# Editing a minibinder against a putative enoyl-CoA hydratase/isomerase family protein

Target sequence: MPSFTTRAARLDDAEELAAVHTKSWQETYTGLFPEQAWSEESRLRREAMWNELLTDNDTTTVVAEIESHIIGFAHAEHSREEPSLPAEELKMIYVLSSAHGTGAGQALIDAVLGGAAATVWVLKQNPRARAFYAKNRFMYDGTVREMDFNPNIRELRLVRR

Starting binder sequence: MEEVLEELKKLAERLEELLEKNGFKISPLITPSIPRGAAYFIFFDFVPKEMRKIIEKYAEKMEKEGYKVKIQYIGDHPPMIIIVRFSKKS

Predicted structure:
Amino acid sequence: MPSFTTRAARLDDAEELAAVHTKSWQETYTGLFPEQAWSEESRLRREAMWNELLTDNDTTTVVAEIESHIIGFAHAEHSREEPSLPAEELKMIYVLSSAHGTGAGQALIDAVLGGAAATVWVLKQNPRARAFYAKNRFMYDGTVREMDFNPNIRELRLVRR
Amino acid sequence: MEEVLEELKKLAERLEELLEKNGFKISPLITPSIPRGAAYFIFFDFVPKEMRKIIEKYAEKMEKEGYKVKIQYIGDHPPMIIIVRFSKKS
């Protein structure tokens, strides 16, 4: 199997990040969200988002590559708006399905957070993601938010210290 | 109830039109909810800062016109979603 490497994202990664982000959404949410969520228009909006985020000093983005192609990424943000919580929040972590089982997800979370305390939100009904976060010392802190149009869908806040 | 839901759905459709007029080519899910007496505008994608300003300004205008408008931003992880709920004030 080809090995991956990780590195900090660069501004000129924005187009490839948008493509990987859009494809990972399609892989993850087909059947749950409308097809427009991975349309060409959506990819272009994500490219604009990545151009903004990659210049933001309060964020950190790392990528995983195989043979100079991005196969996954993680994005964390730094904020001090909630002093009782860790300042770092893991906002996004995606690995293309072709790279599942390679250890890329673990390498990405390690590279983006290091040993830092952090928060993350996870779907209650996503046991694979919950197990991944538990392995990474994240624990449910008792906080839940519900999706308004579908209150059976809930997100749990997890914290690692 | 059906007439109210159609009225609320039109508010969501006008928001879509407003966003398109401002250069945002989008395909939101617009759906009524009979149990909640509400209509929803749901967009399963990144919402740029300028688009958020337009949505918030529209919500303020609709509240002045007698509607209740609730905006929820969900899921920096997993997916980024904006939900705009339109209902009548009780």

All structures and binding outcomes were computed, and none was tested by experiment.

## S to D at position 27, I to L at 42, F to W at 46

In the starting binder, loop residue S27 grazed target Q36, strand residue I42 rested on target F149, and loop residue F46 lay against target M49. The mutant was predicted to bind far better and became the running best. W46 spanned target R45, A48 and M49, D27 settled against target Q36, and L42 kept the existing contact. The broader indole ring plausibly covered more surface, although no edit was tested alone.

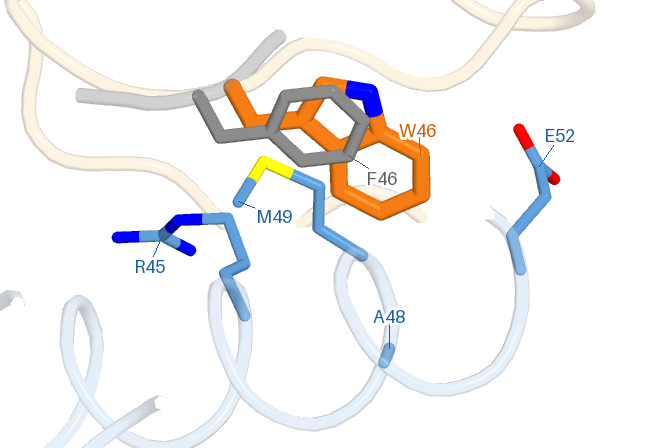
F to W at position 46, with the old side chain gray, the new one orange, and target R45, A48, M49 and E52 blue. Dashes in these pictures mark polar contacts in a single prediction; only those that persist from model to model count as bonds in the text.

## I to N at position 74, P to V at 78

Binder I74, on the third strand, touched target M147, while loop residue P78 met target M49, L53 and M92. Predicted binding was worse, and both edits were dropped. N74 only skimmed the target, and V78 retained just M92, suggesting a cost from lost hydrophobic contact.

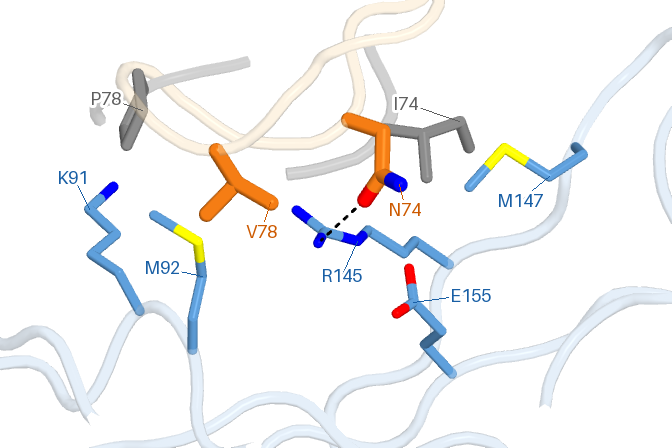
P to V at position 78 and I to N at 74 near target M92 and M147, with the old binder overlaid on the new pose.

## Q to V at position 72, H to Y at 77, M to Q at 80

Binder Q72, on the third strand, hydrogen-bonded to the backbone of target E146 and D148. Loop residue H77 bonded to target D56, and fourth-strand M80 contacted target H21, W25 and M49. This mutant was predicted to bind far worse and was discarded. It could not be placed reliably, so its contacts were unknown, though a valine side chain cannot supply glutamine's hydrogen bonds.

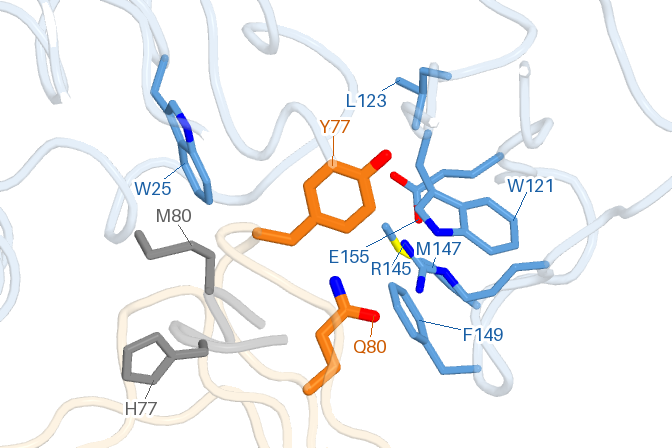
H to Y at position 77 and M to Q at 80, overlaid on the earlier pose, with target residues including W25, M147 and F149.

## Y to F at position 40, D to G at 45, P to Y at 78

On the binder's second strand, Y40 hydrogen-bonded to target D148. Loop residue D45 bonded to target S42 and paired with R45, while binder P78 touched target M49, L53 and M92. The combination was predicted to bind better and was carried forward. Y78 lay along target M49, E52 and L53 and hydrogen-bonded to D56, while F40 stayed against target D148 and F149. G45 made no lasting contact, but neighboring F44 gained a backbone hydrogen bond to target S42. Tyrosine's reach or glycine's flexibility may have outweighed the lost polar bonds.

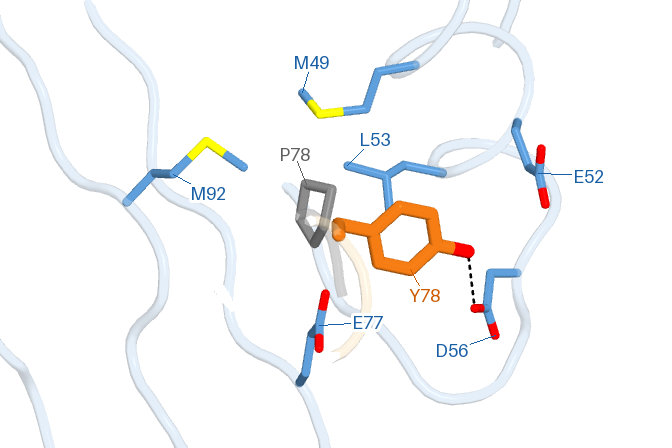
P to Y at position 78, with target M49, E52, L53 and D56.

## I to K at position 26, R to L at 36, H to E at 77

Among the binder's loops, I26 brushed target R45, R36 formed a salt bridge and hydrogen bond with target D148, and H77 grazed target E77. The mutant was rejected, being predicted to bind far worse. K26 remained peripheral, L36 lost arginine's bonds, and binder E77 sat near the target's own E77. Lost attraction and added repulsion probably both contributed.

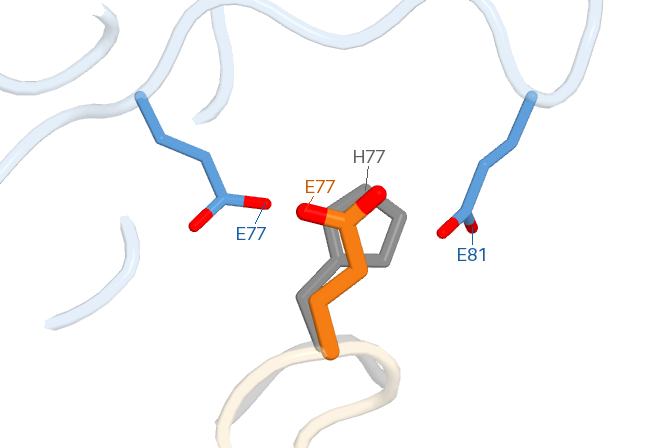
H to E at position 77, with target E77 and E81.

## D to P at position 27, P to A at 48, K to E at 70

Binder D27 now touched target E41, while loop residue P48 and third-strand K70 lightly met target R45 and D148, respectively. These edits were predicted to worsen binding and were not kept. P27 and A48 preserved the old contacts, and E70 had no stable partner. Such small contact changes did not clearly explain the result.

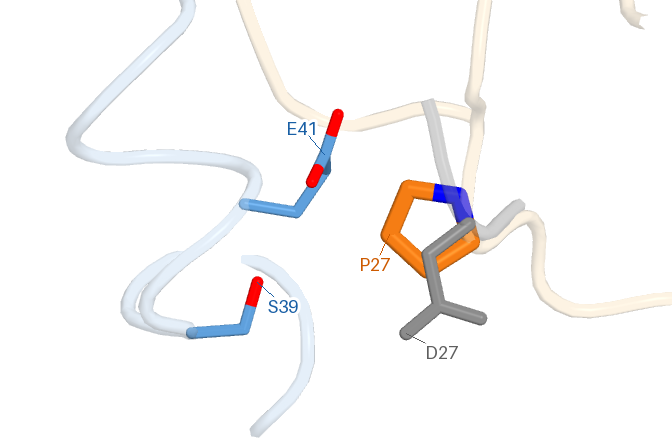
D to P at position 27, with target S39 and E41.

## R to K at position 36, Q to Y at 72, I to T at 81

Binder R36 and Q72 both bonded to target D148, and fourth-strand I81 nestled against target W25, F33 and M147. Far worse binding was predicted, so the running best stood. No trustworthy pose emerged. Disrupted hydrogen bonds or a polar threonine on a hydrophobic patch were possible causes.

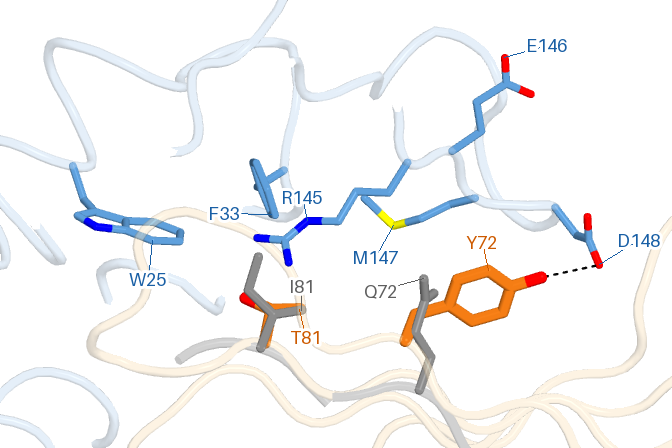
Q to Y at position 72 and I to T at 81, with target W25, F33, E146, M147 and D148.

## P to V at position 32, H to R at 77

Binder P32, on the first strand, had no persistent target contact, and H77 only brushed target E77. Predicted to bind better, this mutant became the running best. R77 formed salt bridges with target D56 and D58 and leaned on E77, while V32 stayed out of contact. A long cationic side chain seemed suited to this acidic patch, although removing proline might also have helped the strand.

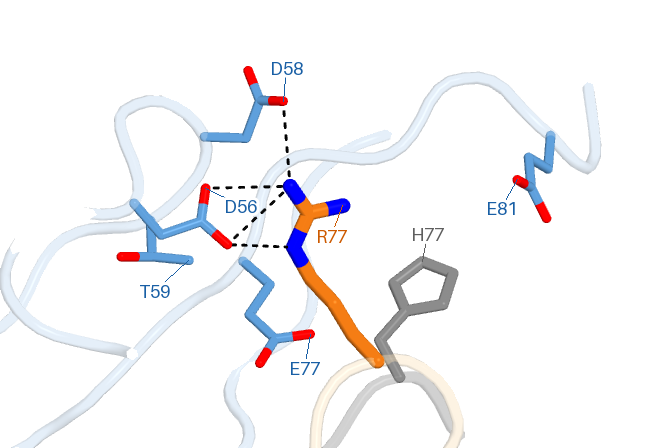
H to R at position 77, with target D56, D58 and E77.

## D to S at position 27, L to I at 29, F to L at 44

Binder D27 adjoined target E41, and first-strand L29 met target P34 and Q36. F44, on the second strand, sat among target W25, F33, P34, A37 and F149. The mutant was predicted to bind worse and was set aside. S27 gained a hydrogen bond to target E41 and I29 kept the same partners, but L44 lost target P34 and F149 and the backbone bonds to S42 and R46. Leucine probably filled this aromatic site less completely.

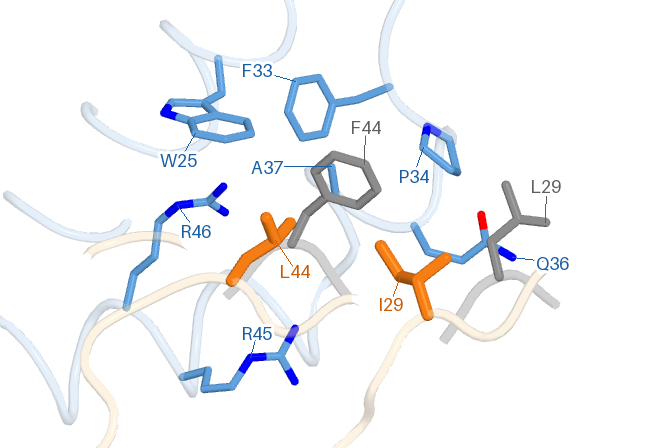
F to L at position 44 and L to I at 29, with target W25, F33, P34, Q36 and A37.

## K to D at position 70, D to Q at 76, R to A at 77

Binder K70 touched target D148, loop residue D76 paired with target K91, and R77 bridged target D56 and D58. Binding was predicted to be worse, leaving the running best unchanged. The replacements made only glancing contacts. Lost salt bridges may have mattered, as may placing an acid near target D148.

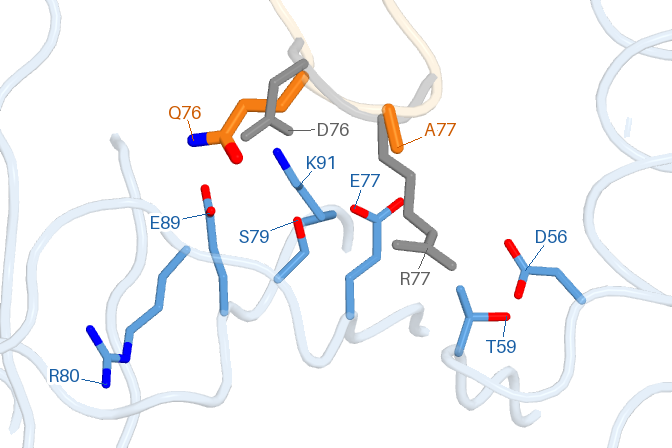
R to A at position 77 and D to Q at 76, with target D56, E77, E89 and K91.

## P to Y at position 48, R to L at 77, I to W at 83

Binder P48 lacked a steady partner, R77 engaged the acidic patch, and fourth-strand I83 lay against target M147, D148 and F149. This mutant was predicted to bind far worse and was abandoned. Without a dependable pose, crowding by tryptophan and loss of charge pairing remained conjectures.

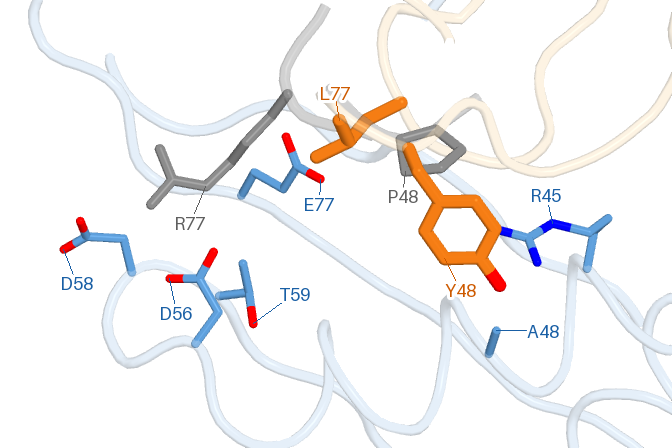
R to L at position 77 and P to Y at 48, overlaid on the earlier pose, with target R45, A48, D56 and D58.

## L to F at position 29, L to V at 42, M to E at 80

Binder L29 contacted target P34 and Q36, L42 met target F149, and M80 touched target H21, W25, R46 and M49. Better binding was predicted, and all three edits were retained. F29 additionally reached target F149, which V42 still touched. E80 hydrogen-bonded to target H21 while lying against W25, M49 and M92. The added aromatic contact, the new hydrogen bond or both could explain the gain.

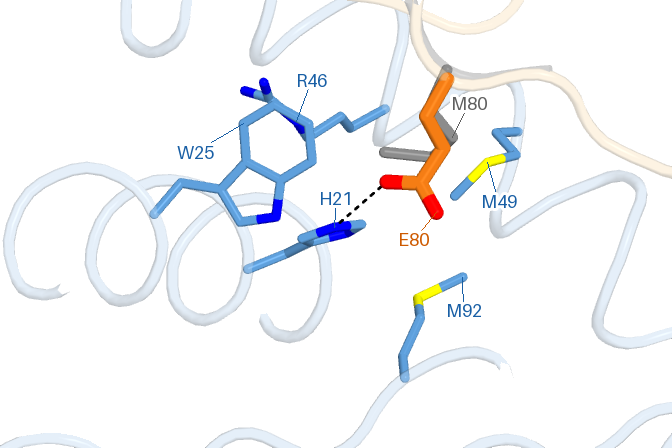
M to E at position 80, with target H21, W25, M49 and M92.

## E to R at position 20, P to E at 35

Neither E20, in the binder's first helix, nor loop residue P35 consistently touched the target. The mutant was predicted to bind about as well and was not adopted. Both replacements also stayed off the interface, which probably explained the tolerance.

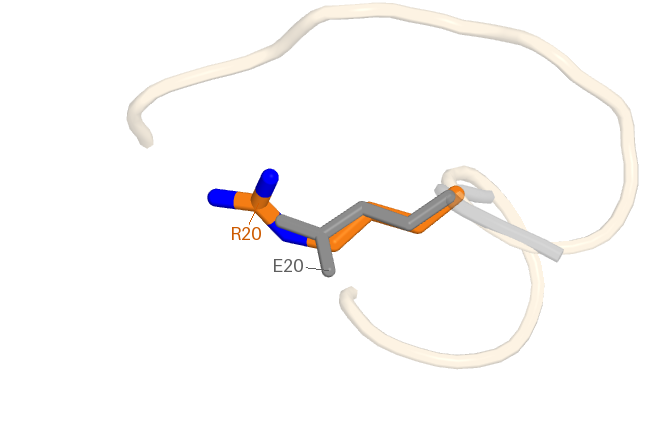
E to R at position 20, with no target residue near enough to draw.

## F to I at position 40, F to Q at 43, W to R at 46

Binder F40 covered target D148 and F149, F43 on the same strand met target R45, and W46 touched target A48, M49 and E52. Replacing these rings was predicted to make binding far worse, so they stayed. I40 lost steady contact, Q43 shifted to target A37, and binder R46 lay against target M49, E52 and L53. Binder F44 also lost its backbone bond to target S42. Together, the rings probably helped seat the strand and adjoining loop.

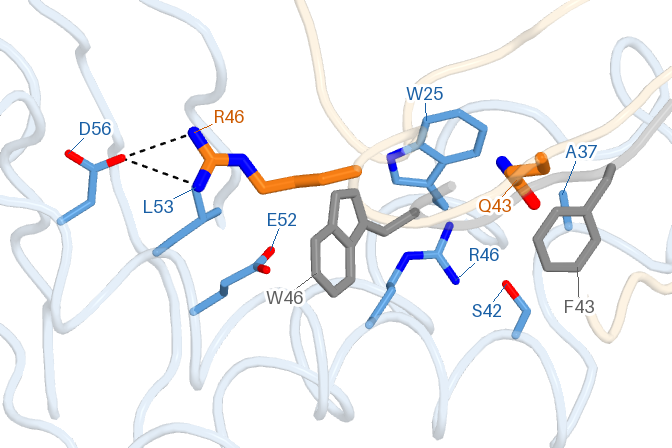
W to R at position 46 and F to Q at 43, with target A37, S42, E52 and L53.

## D to H at position 27, V to A at 42, R to M at 77

Binder D27 sat against target S39 and the like-charged E41, V42 touched target F149, and R77 paired with target D56 and D58. Predicted binding was essentially unchanged, and the running best was kept. H27 added target Q36, A42 still reached target F149, and M77 touched target E77 without salt bridges. Either those bridges were dispensable, or relief of repulsion at position 27 offset their loss.

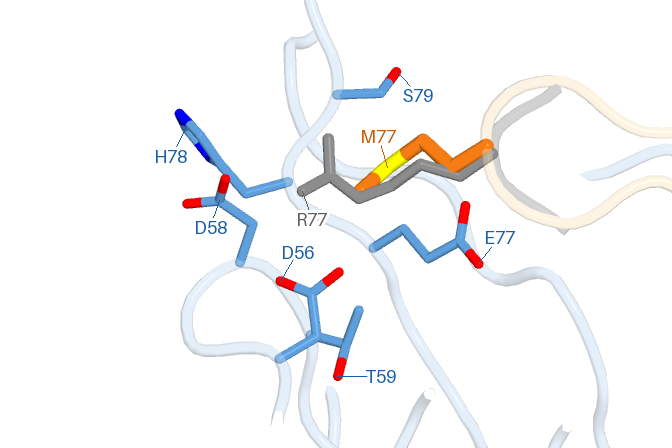
R to M at position 77, with target D56, D58 and E77.

## What the target wanted from a binder

The best design was the twelfth mutant, predicted to bind far better than the start through a confidently modeled interface. Its accumulated edits gave it D27, F29, V32, F40, V42, G45, W46, R77, Y78 and E80.

Final binder sequence: MEEVLEELKKLAERLEELLEKNGFKIDPFITVSIPRGAAFFVFFGWVPKEMRKIIEKYAEKMEKEGYKVKIQYIGDRYPEIIIVRFSKKS

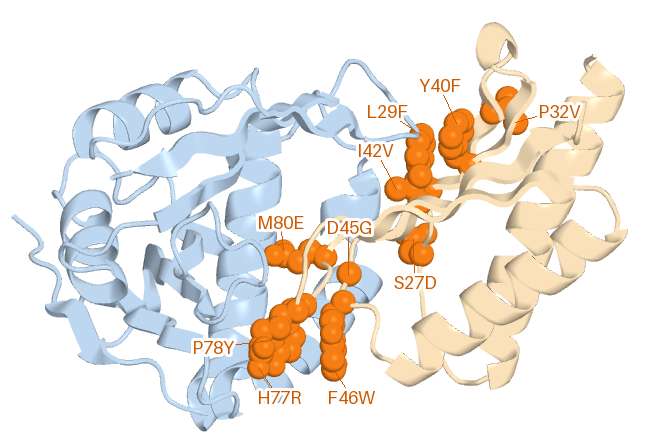
The final complex, with the target pale blue, the binder pale orange and side chains that differ from the start as orange spheres.

Because edits came in groups, individual preferences remained inferences. The predictions favored an aromatic binder face: F44 against target W25, F33 and P34, F29 and F40 against target F149, and W46 and Y78 along the target helix bearing M49. Isoleucines at binder positions 74, 81 and 83 extended this hydrophobic surface.

Around it, the predictions favored polar partners: binder R36 and K70 for the charge of target D148, Q72 for the nearby target backbone, and E80 for target H21. Arginine at binder position 77 suited target D56 and D58, although methionine was tolerated in one combination. Binder position 42 accepted several aliphatic sizes, and positions 20 and 35 tolerated changes of charge.

The predictions disfavored combinations that stripped the aromatic rings, removed the bonds of binder R36 or Q72, put acids at 70 or 77, made 74 or 81 polar, or introduced a bulky ring at 83.